Designing a nanobody against an ArnR1-like protein

The target is an ArnR1-like winged helix-turn-helix domain-containing protein from Thermoprotei.

Target sequence: MKKRSRARIVYDILNHLAFRGSTTITGVSYIARMPYDRAEELVMDLEKRGLVRITKTESGRIVSITDKGLKALEDLEKAIKILEKLGLDTT

Starting nanobody, numbered sequentially along the chain: QVQLQESGGGSVQAGGSLKLSCAASGRTSSIRYMGWFRQAPGQDREFVATIFKSGITNYADSVKGRFTISRDNAKNTGYLQMNSLKPEDTAVYYCAAVARRSGGGYLPVPYWGQGTQVTVSS

Predicted complex (target, then binder):
């Protein structure tokens, strides 16, 4: 059952990566509160857009934020604040 | 690559004010975002406020209207003005910065200060 908008989910992932550091795809599934397969699809989409980098290691695939991802986080923060100012729910 | 040093912590009575500072040194031109977090005894580290290099800010609901985050890019220093302090604001306050590692091509990573104690007595 979807509890947050996709924009909010992406915001939460990028914010975690920026301030809490890189994580695994499993770690992203916990942040996003979605099954692994869906989290994997989302992470692959974020990498395709250049917002994250995936690095393969022995312990799994590590997801890290990029400079472009950091700019996207700032843009998402601005967008959320505009919507909140207009009285629109972004949850 | 980036070192952060908090200052300005201390003890104050409820209703009082404190201003925390976070001086950044090292490769400070690479700092994109700064923030403040806090950790009370027996609790997880809690988000307080962030400020982007552009000046846009975000606050935890618990501090909105009472705390103001700012930064002086020329001095590479961030600030947290804390007004109308309450006993529940008692915590160790940590400065954080997100910056790119040196060496080109490296990804942004978080850096943390050592923390400064804020104690608010009733």

All structures and outcomes here are a model's predictions, plausible but untested by experiment.

Mutant 1. What does Ile56→Gly + Val98→Ile + Pro110→Ala do to the nanobody? Ile56 lies against target Glu77, Lys78 and Lys81, while Val98 and Pro110 both touch target Phe19. Prediction: The substitutions impair binding. The model finds no reliable placement for the mutant, so contacts cannot explain why. The starting design remains the parent sequence, the one each new mutant is built from and compared with.

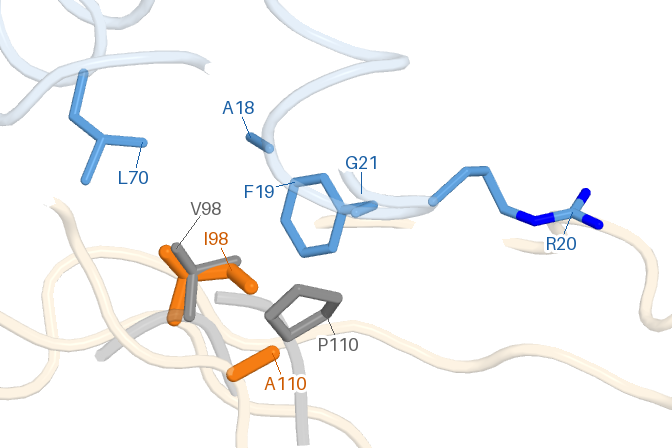
Val98→Ile and Pro110→Ala near target Ala18, Phe19 and Leu70, with old side chains gray, new ones orange and target residues blue. In every panel, a dashed line is a polar contact in that particular model; the description keeps to bonds found in a majority of the models.

Mutant 2. How does Ile56→Val + Pro108→Leu fare? Besides shortening Ile56, it replaces a CDR3 proline resting on target Ile65, Thr66, Asp67 and Leu70. Prediction: The pair is tolerated, but brings no gain and is not kept. Val56 trades target Lys81 for Glu74, and Leu108 retains most of the proline's partners, suggesting that both sites accept other nonpolar shapes.

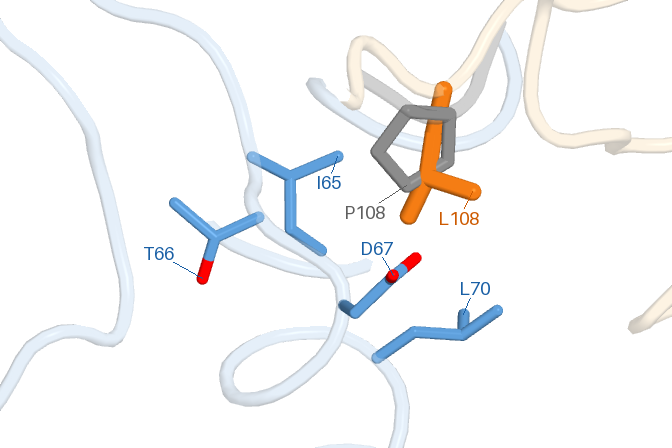
Pro108→Leu beside target Ile65, Thr66, Asp67 and Leu70.

Mutant 3. What about Val98→Thr + Pro108→Ala + Pro110→Ala, at CDR3 positions covering target Ala18, Phe19, Ile65 and Leu70? Prediction: Binding is essentially unchanged, and the parent sequence stays. Thr98 hydrogen-bonds to the backbone of target Ala18, and the Ala108 backbone to that of target Ile65. These gains may offset the loss of binder Arg100's salt bridge with target Asp67.

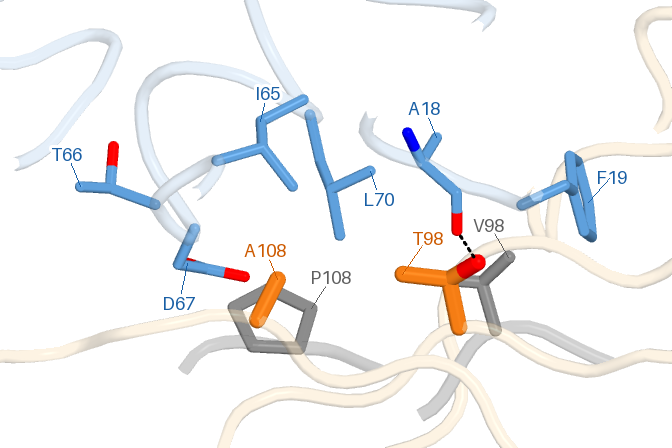
Pro108→Ala and Val98→Thr with target Ala18, Phe19, Ile65 and Leu70.

Mutant 4. What follows from Phe52→Arg + Ser54→Lys + Pro108→Asn? In CDR2, Phe52 covers target Leu73, Glu74 and Glu77, and Ser54 hydrogen-bonds to Glu74; Pro108 touches the same helix. Prediction: This mutant binds far more weakly and has no dependable bound structure. Positive charges might seem suited to the glutamates, but probably cannot replace nonpolar contact with the helix's leucines.

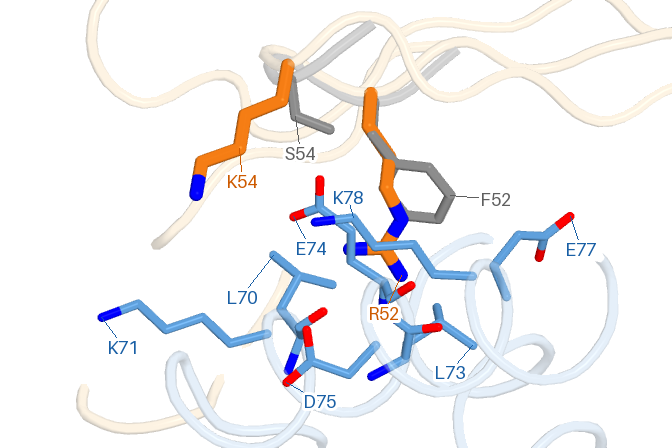
Phe52→Arg and Ser54→Lys overlaid on the parent pose, near target Leu73, Glu74 and Glu77.

Mutant 5. How does binding respond to Ser54→Asn + Thr57→Leu + Gly105→Ala? Ser54 bonds to target Glu74, the Thr57 backbone bonds to target Lys81, and Gly105 grazes target Arg53. Prediction: The combination is damaging. Its docking is uncertain, so disturbed CDR2 hydrogen bonds are only a possible cause.

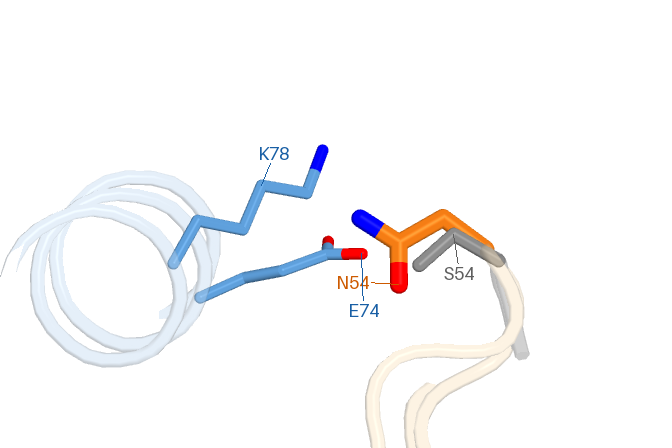
Ser54→Asn overlaid on the parent pose, near target Glu74 and Lys78.

Mutant 6. What happens with Tyr33→Asn + Ser54→Arg? Tyr33 in CDR1 spans target Phe19, Leu70 and Leu73, while Ser54 engages target Glu74. Prediction: The nanobody binds more weakly, with no clear orientation. Asparagine may be too small and polar for that hydrophobic patch, though the arginine could also contribute.

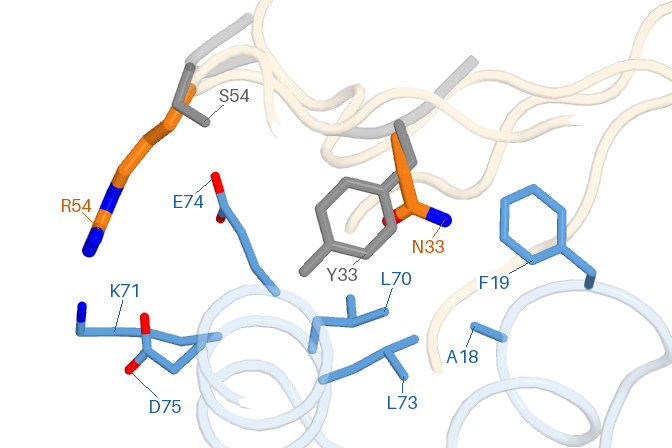
Tyr33→Asn and Ser54→Arg with target Phe19, Leu70, Leu73 and Glu74.

Mutant 7. What is the effect of Ile56→Val + Gly104→Ser + Leu107→Asp? Ile56 meets target Glu77, Lys78 and Lys81, Gly104 has no regular partner, and Leu107 leans on target Arg53, Ser64 and Thr66. Prediction: Binding improves, and this becomes the parent sequence. Asp107 forms a salt bridge with Arg53 on a target strand, Val56 keeps Glu77 and Lys78, and Ser104 stays unengaged. The charge pair is the likeliest reason, although it is not tested alone.

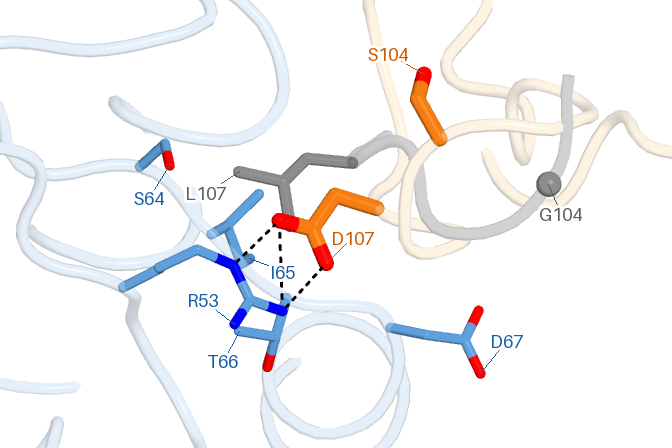
Leu107→Asp and Gly104→Ser with target Arg53, Ser64 and Thr66.

Mutant 8. Where does Arg32→Tyr + Asn58→Leu + Arg100→Tyr lead? Both arginines form salt bridges with target Asp67, and Asn58 hydrogen-bonds to target Tyr11. Prediction: Binding is severely impaired, and no trustworthy complex emerges. Removing both of Asp67's charged partners at once may be costly.

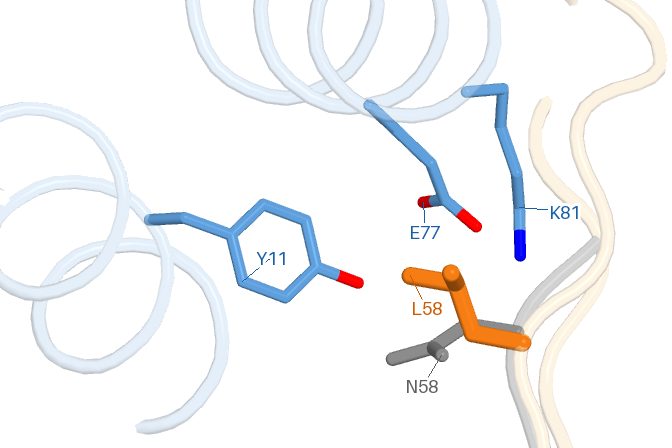
Asn58→Leu overlaid on the parent pose, near target Tyr11, Glu77 and Lys81.

Mutant 9. How about Gly35→Phe + Val56→Tyr + Pro110→Leu? Gly35 just brushes target Phe19, Val56 contacts target Glu77 and Lys78, and Pro110 sits against target Phe19 and Gly21. Prediction: These substitutions are highly damaging. All three add bulk, so crowding is plausible, but there is no reliable structure to confirm it.

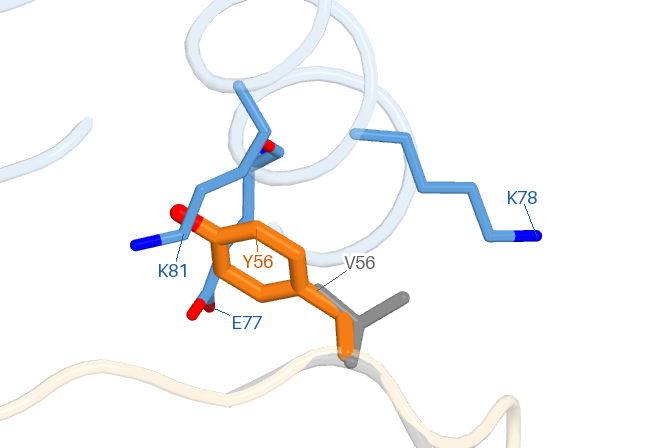
Val56→Tyr overlaid on the parent pose, near target Glu77, Lys78 and Lys81.

Mutant 10. What comes of Arg32→Pro + Pro108→Leu? Arg32 pairs with target Asp67 and touches Leu70, while Pro108 contacts those two plus target Ile65 and Thr66. Prediction: The mutant binds far more tightly and becomes the parent sequence. Both new side chains rest on Leu70, and Leu108 also meets Asp67. With a salt bridge gone, the contacts do not explain the gain. Since Leu108 appeared in the neutral mutant 2, proline may help by stiffening CDR1, or the substitutions may cooperate in this newer background.

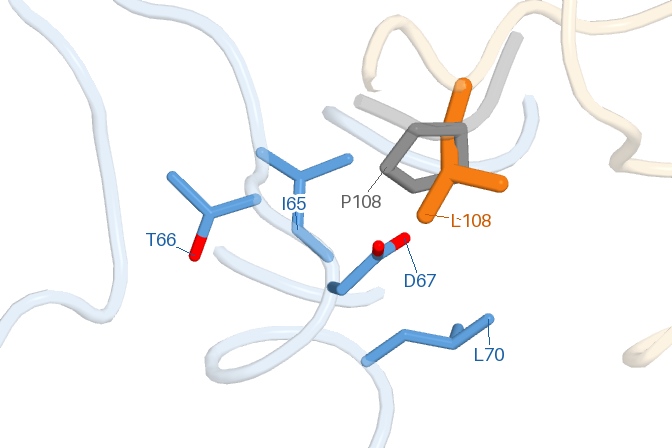
Pro108→Leu with target Ile65, Thr66, Asp67 and Leu70.

Mutant 11. What does Phe52→Leu + Asn58→Ser do? Phe52 now covers target Leu70, Leu73 and Glu74, while Asn58 bonds to target Tyr11 and touches Glu77. Prediction: Binding is much weaker, with no settled placement. The smaller side chains may leave the target helix poorly covered, even though leucine is still hydrophobic.

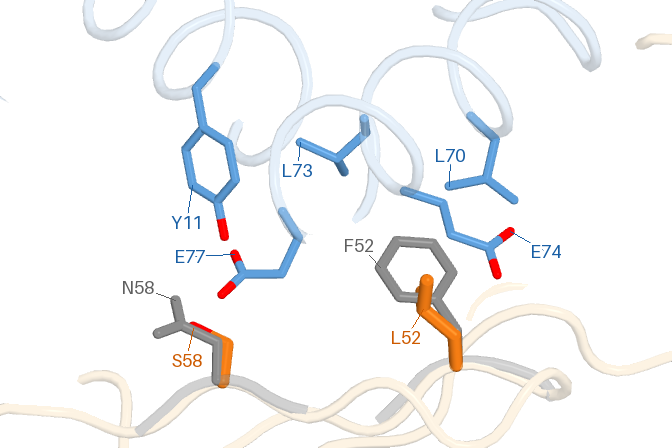
Phe52→Leu and Asn58→Ser overlaid on the parent pose, near target Tyr11, Leu70, Leu73 and Glu77.

Mutant 12. How does Lys53→Arg + Asn58→Ile + Ser102→Pro compare? Of these binder residues, only Asn58 consistently reaches the target, at Tyr11 and Glu77. Prediction: The set is tolerated without benefit, so the parent sequence stands. Ile58 lies against the same two residues, perhaps making up in packing for the lost hydrogen bond. The other two still lack stable contacts.

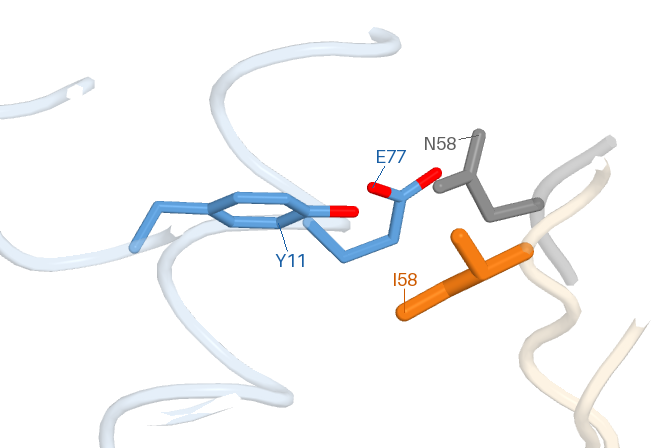
Asn58→Ile beside target Tyr11 and Glu77.

Mutant 13. And Thr50→Gly + Lys53→Arg + Asn58→Ile? This repeats two of those substitutions and removes a side chain touching target Phe19. Prediction: The combination is advantageous and becomes the parent sequence. Gly50 makes no lasting contact, but Ile58 now also reaches target Leu73, binder Phe47 meets target Asn15 and Phe19, and binder Pro110 gains target Arg20. Comparison with mutant 12 suggests that glycine makes room for closer packing, although that mutant also carried Pro102.

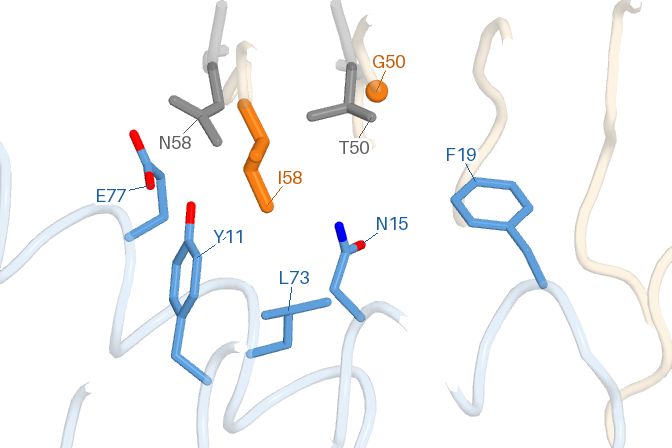
Asn58→Ile and Thr50→Gly with target Tyr11, Asn15, Phe19 and Leu73.

Mutant 14. What results from Ser54→Arg + Asp107→Trp? Ser54 hydrogen-bonds to target Glu74, and Asp107 pairs with target Arg53. Prediction: The pair strongly impairs binding. Arg54 lands near the positive target Lys71, and Trp107 touches Arg53 without a salt bridge. Added repulsion and lost attraction probably both contribute.

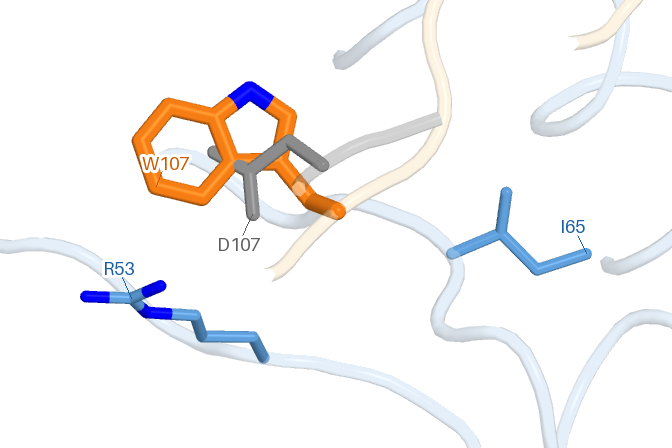
Asp107→Trp beside target Arg53 and Ile65.

Mutant 15. How does Thr57→Ala + Val98→Leu + Pro110→Ala turn out? Thr57 hydrogen-bonds to target Lys81, Val98 touches target Ala18 and Phe19, and Pro110 lies along target Phe19, Arg20 and Gly21. Prediction: This mutant binds more weakly. Leu98 adds target Leu70, but Ala57 loses the Lys81 bonds and Ala110 keeps only Phe19. Binder Phe47 also leaves target Asn15 and Phe19, suggesting a looser fit overall.

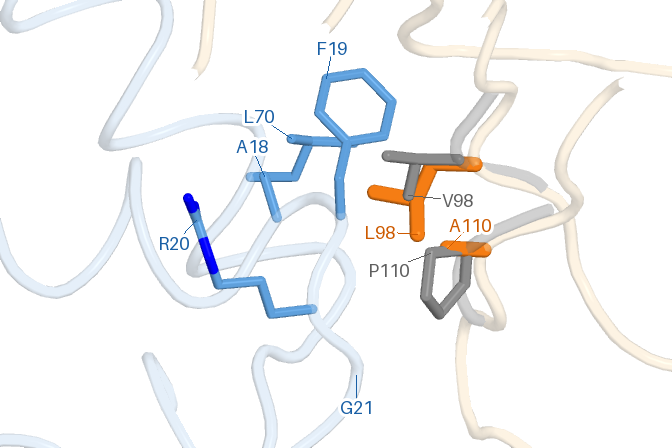
Val98→Leu and Pro110→Ala with target Ala18, Phe19, Arg20, Gly21 and Leu70.

Mutant 16. What about Phe52→Arg + Ser54→Gly + Val98→Thr? Phe52 covers target Leu70, Leu73 and Glu74, Ser54 bonds to Glu74, and Val98 contacts target Ala18 and Phe19. Prediction: The change is very damaging, leaving the binding geometry unresolved. Thr98 was tolerated in mutant 3, so the CDR2 substitutions are the likelier cause.

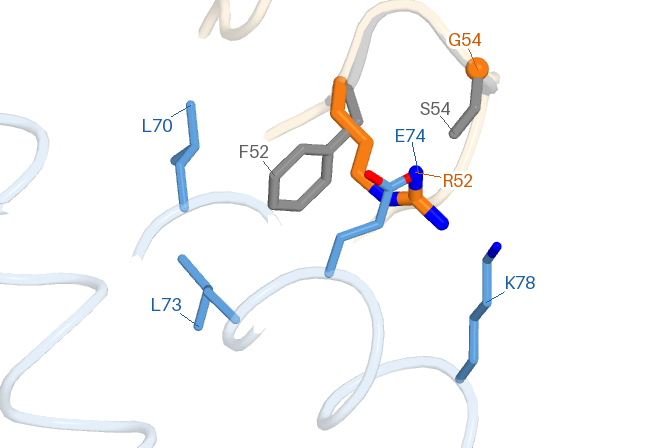
Phe52→Arg and Ser54→Gly overlaid on the parent pose, near target Leu70, Leu73 and Glu74.

The best design is mutant 13, predicted to bind far more tightly than the start, through a confidently modelled interface. It carries Arg32→Pro + Thr50→Gly + Lys53→Arg + Ile56→Val + Asn58→Ile + Gly104→Ser + Leu107→Asp + Pro108→Leu.

Final sequence: QVQLQESGGGSVQAGGSLKLSCAASGRTSSIPYMGWFRQAPGQDREFVAGIFRSGVTIYADSVKGRFTISRDNAKNTGYLQMNSLKPEDTAVYYCAAVARRSGSGYDLVPYWGQGTQVTVSS

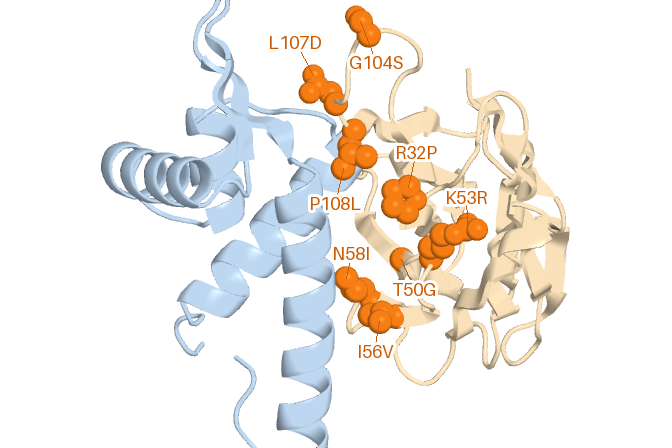
The final complex, with the target pale blue, the binder pale orange and side chains that differ from the start as orange spheres.

The predictions favor a close-fitting nonpolar surface over the target's helices. Binder Tyr33, Phe37, Phe47, Ala96, Val98, Pro110 and Trp112 surround target Phe19, while binder Pro32, Tyr33, Phe52, Ile58 and Leu108 cover the patch formed by target Leu70 and Leu73. The preferred binder has aromatic rings at 33 and 52, proline at 32 together with leucine at 108, and glycine at 50 together with isoleucine at 58.

Around this core, the model favors matched polar partners: Asp107 for target Arg53, Arg100 for target Asp67, Ser54 for target Glu74 and Thr57 for target Lys81. It disfavors combinations that remove the rings at binder positions 33 or 52, replace Ser54 (particularly with a positive residue), strip both arginines from target Asp67, or add bulk at 35, 56 and 110. Every mutant changes several residues, so these position-by-position preferences remain inferences.